Minibinder design against a Vibrio owensii DUF3316 domain-containing protein

Target sequence: MKNLLLISTVLFSAVSYASPYTWEQRTDRVMGSVTESKQMAYEQGIKMLETYQVKDAEQLSRTFSYMGHSFFVDRKSFTISDARVRVEEHLNKEYQIKYTPVLHIKYKYRYREPGKN

Starting binder: SEEAEKFFAGLIDNIEFGLENLDKWIKKKLKEAESGEITVEEIIRLALEYLVQLVIANIKEVISFLKRQAQ

Here is the predicted structure of the unmutated complex.
């Protein structure tokens, strides 16, 4: 009963302020360099992830590659909701097994429509 | 006025931010074009659509500002 009231109060308060903002969630895929081993690929991927983790929200807003719903963005609302390092195995032109780290990042930000301020 | 100067400075900053996003997006898509995942023609079309939307968005912002100033 009390927990339901708290949840309702938070949701009602957000609606009552009539925010012009809409939350957007996106996934970005960041490829690293080809490596000779799966271990080297994971190590590179971890270093790539670390470059995102040290950034504040405003720095993140300038880091991600996105289009659409990118007008009048709240740059301070950027946050990473999930980040994973994966390794893709492939054959090169010489039929050698190679490994490429791939960083999968889910992030959120909010934006407003033009003229809705 | 000071209010108008702040508004247009913010508008210009937002335009520059939008153009930076477009630049990053184009660079990423040009790499995808090297692998055949997208054509350069499609990149140009999408970039032009974005630029049109950027112009429209900023016009709407100016109109909204002018309406507020008239109140």
């Amino acid at each position: 009963m009390k927990n339901l009231l708290l949840i309702s109060t938070v949701l009602f308060s957000a609606v009552s302020y009539a925010s012009p903002y809409t939350w957007e969630q996106r996934t970005d895929r960041v490829m690293g360099s080809v490596t000779e081993s799966k271990q080297m690929a994971y190590e590179q991927g971890i270093k790539m992830l670390e470059t995102y983790q040290v950034k504040d929200a405003e720095q993140l807003s300038r880091t991600f590659s996105y289009m659409g719903h990118s007008f009048f963005v709240d740059r301070k609302s950027f946050t990473i909701s999930d980040a994973r390092v994966r390794v893709e195995e492939h054959l090169n032109k010489e039929y050698q097994i190679k490994y490429t780290p791939v960083l999968h990042i889910k992030y959120k930000y909010r934006y407003r429509e033009p003229g809705k301020n | 006025s000071e209010e108008a100067e702040k508004f247009f400075a913010g508008l210009i900053d937002n335009i520059e931010f939008g153009l930076e996003n477009l630049d990053k997006w184009i660079k990423k898509k040009l790499k995808e074009a090297e692998s055949g995942e997208i054509t350069v023609e499609e990149i140009i079309r999408l970039a032009l659509e974005y630029l049109v939307q950027l112009v429209i968005a900023n016009i709407k912002e100016v109109i909204s500002f002018l309406k507020r100033q008239a109140q």

All structures and binding effects described here are computed predictions, not measurements.

1. The first variant is Glu20Met/Asn21Leu/Tyr50Ile/Lys60Gln. The original residues contact target Arg62, Tyr66, Met67/Ser70/Phe71 and Pro114, respectively. With these changes installed, the binder is predicted to be superior and becomes the current lead. It keeps packing at all four positions but loses the salt bridge to target Arg62 and hydrogen bonds to Tyr66 and Ser70. A new bond from binder Lys24 to the target Thr63 backbone may help compensate.

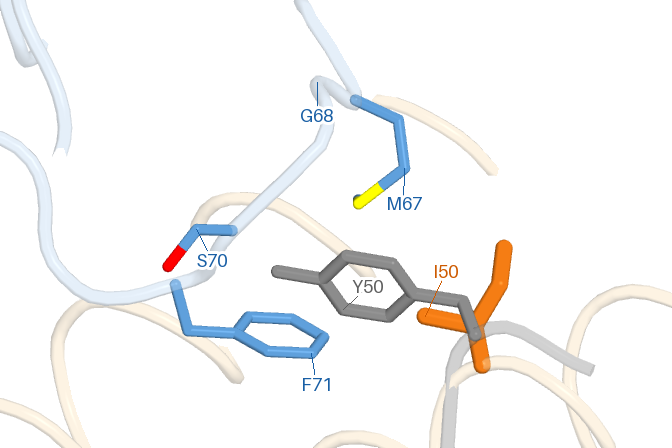
Tyr50Ile, with the old side chain gray, the new one orange, and target Met67, Gly68, Ser70 and Phe71 blue. Each close-up shows one of several predicted models, with close polar atoms joined by dashes; the text counts only contacts that most of the models share.

2. Glu5Arg/Leu21Asn/Ile50Tyr/Gln60Lys changes one residue outside the interface and reverts three that lie against target Tyr66, Met67/Phe71 and Pro114. The predicted outcome is a loss of affinity. Binder Tyr50 regains its hydrogen bond to target Ser70, while binder Lys24 loses its bond to target Thr63, a possible contributor.

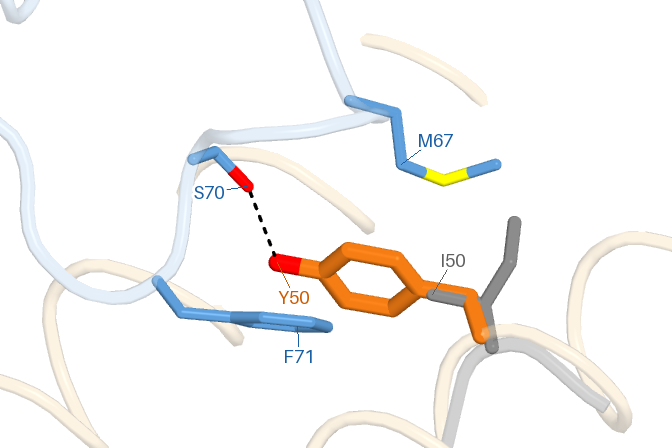
Ile50Tyr beside target Met67, Ser70 and Phe71.

3. Asn14Leu/Met20Leu/Leu22Asn/Ile50Leu replaces an asparagine bonded to the target Phe71 backbone and nonpolar residues touching target Arg62, Met67 and Phe71. In their presence, modelled binding appears greatly diminished. No reliable pose emerges. Leucine's side chain cannot hydrogen-bond, so position 14 is one suspect.

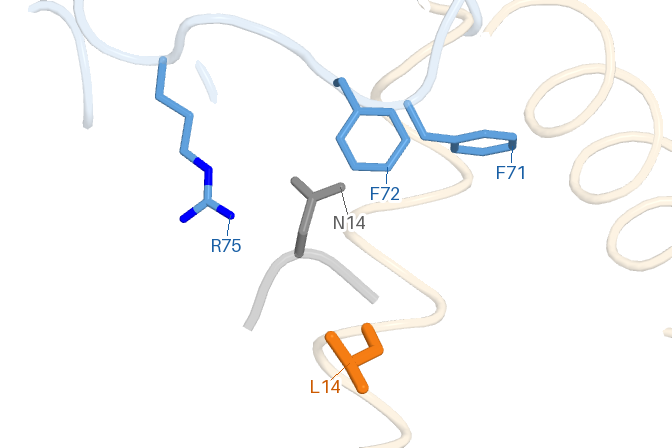
Asn14Leu, overlaid on the earlier pose, near target Phe71, Phe72 and Arg75.

4. Leu22Phe/Ala57Ile/Asn58Asp/Glu61Lys alters contacts with target Met67, Pro114 and Phe72, and a salt bridge from binder Glu61 to target Arg112. The resulting binder is expected to be far inferior. Its placement is uncertain, but lysine near arginine could turn attraction into repulsion.

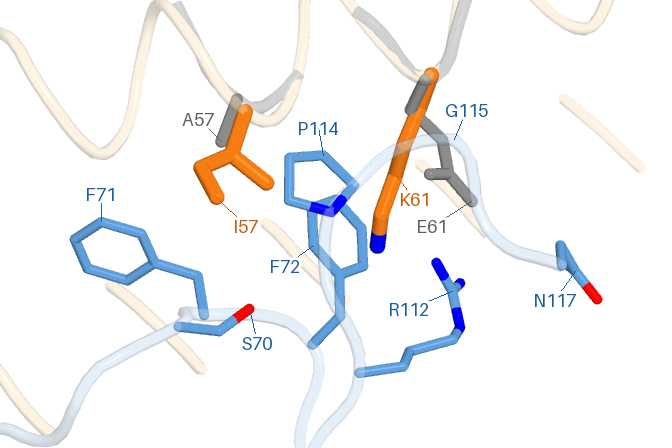
Ala57Ile/Glu61Lys, overlaid on the earlier pose, near target Phe71, Phe72, Arg112 and Pro114.

5. Leu21Tyr/Lys24Trp/Leu54Tyr/Gln60Leu replaces residues touching target Tyr66, Phe71 and Pro114, plus a lysine bonded to the target backbone from Arg62 to Phe64. The prediction is a large loss of affinity. No convincing complex forms, perhaps because three new aromatic side chains crowd the interface.

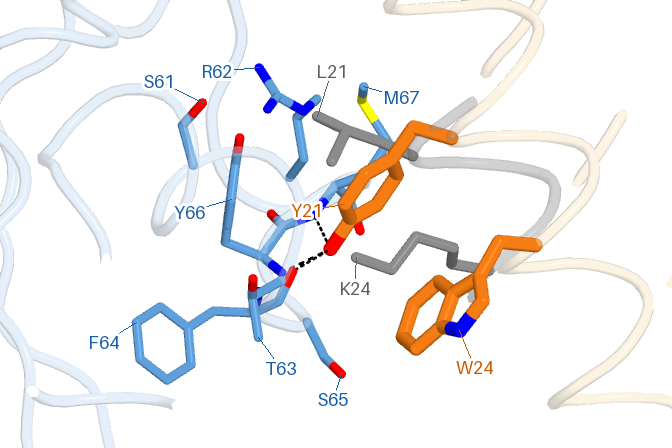
Leu21Tyr/Lys24Trp along target Ser61 through Met67.

6. Next is Leu21Asn/Ser64Ala. Binder Leu21 rests on target Tyr66, and binder Ser64 bonds to the target Gly115 backbone. With this pair present, predicted binding appears diminished. The asparagine gains a hydrogen bond to target Tyr66, but losing those to target Gly115 and Thr63 may outweigh it.

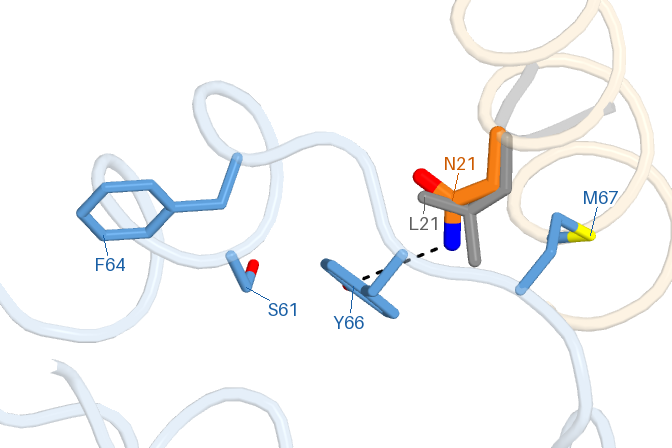
Leu21Asn beside target Ser61, Phe64, Tyr66 and Met67.

7. Leu21Asn/Leu22Glu/Lys28Arg/Glu61Asp changes residues that touch target Tyr66 and Met67, graze Ser65 and pair with Arg112. This binder is predicted to prove much weaker. Without a dependable pose the cause is unclear, though a charge beside nonpolar target Met67 may be costly.

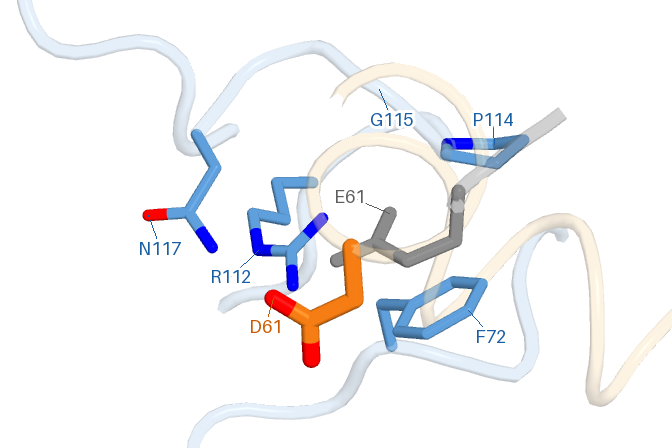
Glu61Asp, overlaid on the earlier pose, near target Phe72, Arg112 and Gly115.

8. Phe17Trp/Asn58Gln enlarges a ring nestled against target Ser61, Arg62 and Arg75, and an amide that only brushes target Phe72. The computed outcome is a steep loss of affinity. The binder cannot be placed reliably; tryptophan may be too bulky for this site.

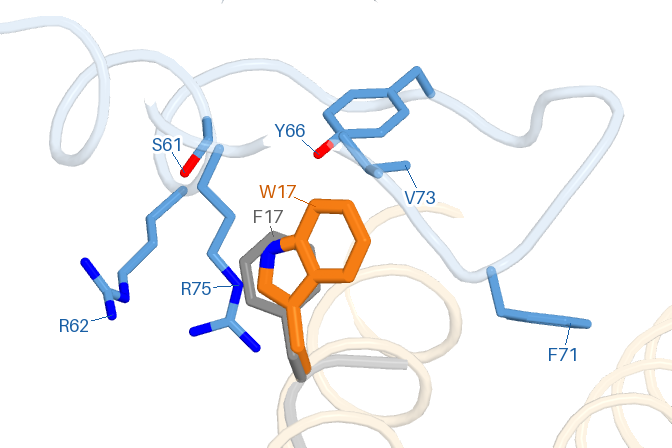
Phe17Trp, overlaid on the earlier pose, near target Ser61, Arg62, Val73 and Arg75.

9. Consider Gly18Asn/Met20Glu/Asp23Glu/Gln60Lys. The glycine scarcely reaches target Phe71, the methionine and glutamine touch target Arg62 and Pro114, and the aspartate has no steady partner. With these changes, modelled binding appears enhanced, and this variant becomes the current lead. Binder Asn18 lies against target Phe71 and bonds to its backbone, while binder Glu20 restores the salt bridge to target Arg62. Both plausibly contribute.

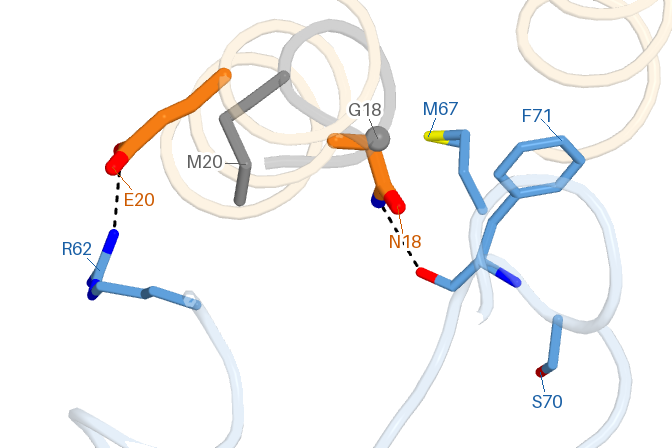
Gly18Asn/Met20Glu beside target Arg62, Met67, Ser70 and Phe71.

10. Leu21Asn/Ile50Tyr reverts residues touching target Arg62/Tyr66 and Met67/Phe71. With both installed, the binder is predicted to be superior and becomes the current lead. Binder Asn21 bonds to the target Tyr66 backbone, binder Lys24 bonds to that of target Phe64, and binder Trp25 reaches target Tyr66. Both changes were part of the weaker variant 2, so their value may depend on neighbouring residues.

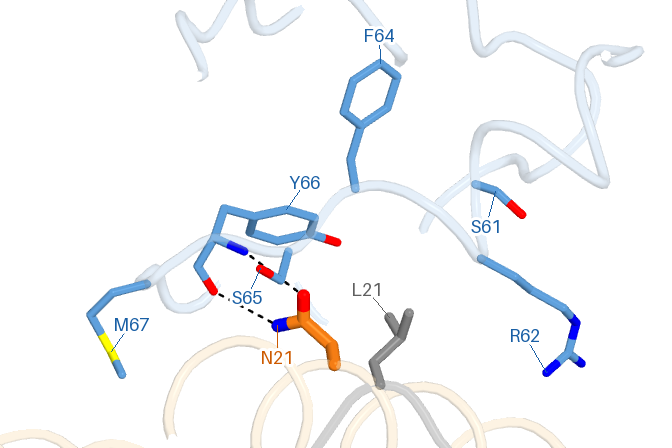
Leu21Asn near target Arg62, Phe64, Ser65 and Tyr66.

11. In Leu46Lys/Glu49Asp/Asn58Tyr/Glu61Asp, the old residues respectively graze target Met67, touch His69, brush Phe72 and pair with Arg112. The predicted outcome is essentially unchanged affinity, so the current lead stays. Binder Tyr58 meets target Phe72, binder Asp61 keeps the salt bridge, and hydrogen bonds form to target His69 and Asn117. The contacts do not explain why these additions bring no gain.

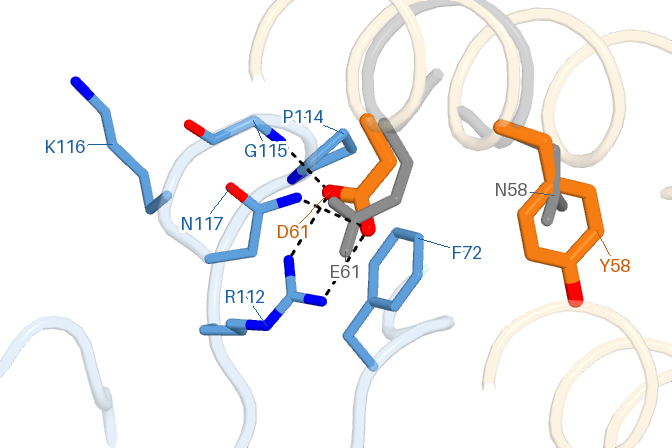
Asn58Tyr/Glu61Asp beside target Phe72, Arg112, Gly115 and Asn117.

12. Glu20Arg/Tyr50Trp/Leu54Ile/Arg68Leu changes the salt-bridge partner of target Arg62, two residues against target Phe71, and one skimming target Gly115 and Asn117. Here predicted binding appears sharply diminished. Binder Trp50 adds contacts with target Tyr66 and Gly68, but the salt bridge disappears. Repulsion between binder Arg20 and target Arg62 may contribute.

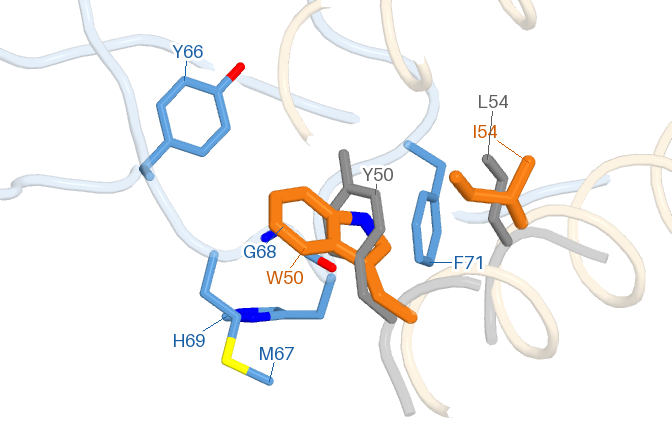
Tyr50Trp/Leu54Ile beside target Tyr66, Met67, Gly68 and Phe71.

13. Asp13Tyr/Glu49Ser/Leu54Val/Glu61Thr replaces the acids paired with target Arg75 and Arg112, and residues touching target His69 and Phe71. This binder is expected to be far inferior. No trustworthy pose results, possibly because neutral side chains cannot sustain those salt bridges.

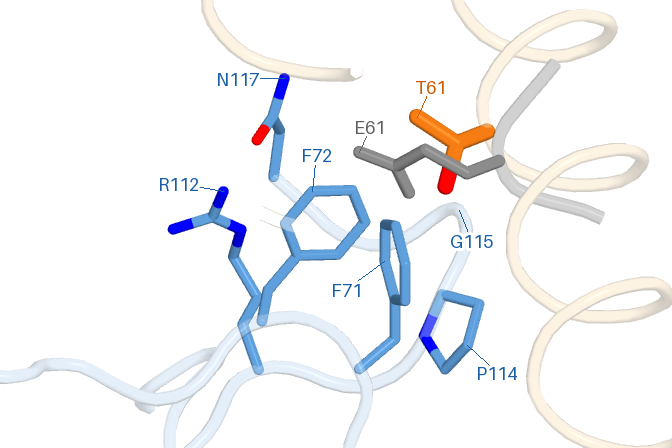
Glu61Thr near target Phe72, Arg112 and Gly115.

14. In Glu5Arg/Phe17Tyr/Lys31Glu/Ile63Lys, only binder Phe17 starts with steady contacts, at target Ser61, Arg62, Val73 and Arg75. The prediction is little change in affinity, and the current lead is retained. Binder Tyr17 keeps most of the packing and bonds to target Tyr66 and the Ser61 backbone, suggesting room for a hydroxyl.

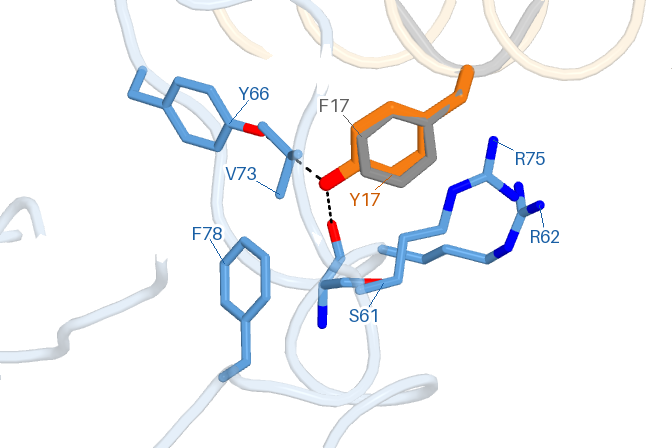
Phe17Tyr beside target Ser61, Arg62, Tyr66 and Arg75.

15. Asn14Leu/Asn18Met/Asn21Trp/Leu46Phe replaces asparagines bonded to the target backbone at Phe71 and Tyr66, and a leucine grazing target Met67. With these changes present, computed binding appears greatly diminished. The pose is unresolved; the larger, hydrophobic side chains probably cannot reproduce the amides' hydrogen bonds.

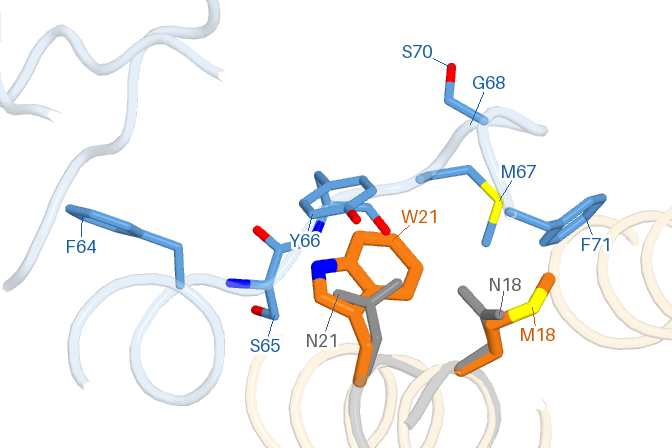
Asn18Met/Asn21Trp, overlaid on the earlier pose, near target Tyr66, Met67 and Phe71.

16. Phe17Leu/Trp25Val removes aromatic rings touching target Ser61/Arg62/Val73/Arg75 and Tyr66/Met67. With this pair installed, the binder is predicted to be much weaker. The smaller residues no longer reach target Ser61, Val73 or Tyr66, and salt bridges to target Arg75 and Asp28 vanish. One or both rings may help seat the binder's first helix.

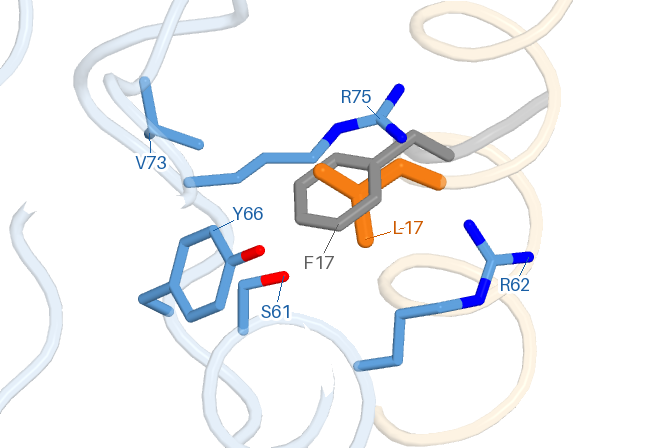
Phe17Leu beside target Ser61, Arg62, Tyr66, Val73 and Arg75.

The best design overall is variant 10: SEEAEKFFAGLIDNIEFNLENLEKWIKKKLKEAESGEITVEEIIRLALEYLVQLVIANIKEVISFLKRQAQ

Its predicted binding is far better than the starting binder's, yet it differs only by Gly18Asn/Asp23Glu. Binder Asn18 is the likelier cause because it touches the target, although neither change is tested alone.

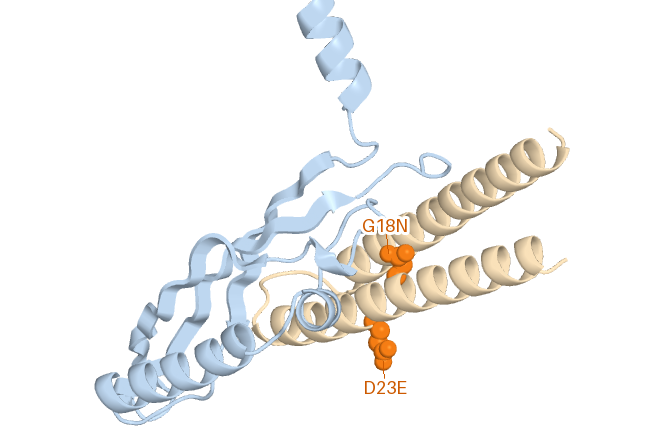
The final complex, with the target pale blue, the binder pale orange, and the Gly18Asn/Asp23Glu side chains as orange spheres.

The predictions favor a binder that combines backbone hydrogen bonds with packing along the target loop around Tyr66 and Phe71. On the binder's first helix, that means small amides at 14 and 18, asparagine at 21 in this setting, and lysine at 24. Phenylalanine or tyrosine suits binder position 17, while binder Trp25, Tyr50 and Leu54 cover target Tyr66, Met67 and Phe71.

They also favor complementary charges: acids at binder positions 13, 20 and 61 face target Arg75, Arg62 and Arg112, and binder Lys28 faces target Asp28. The changes to avoid, all inferred from combined variants, are neutralizing binder positions 13 and 61, making 20 or 61 positive, putting hydrophobic residues at 14 and 18, and placing tryptophan or leucine at 17. Extra contacts alone do not ensure better predicted binding.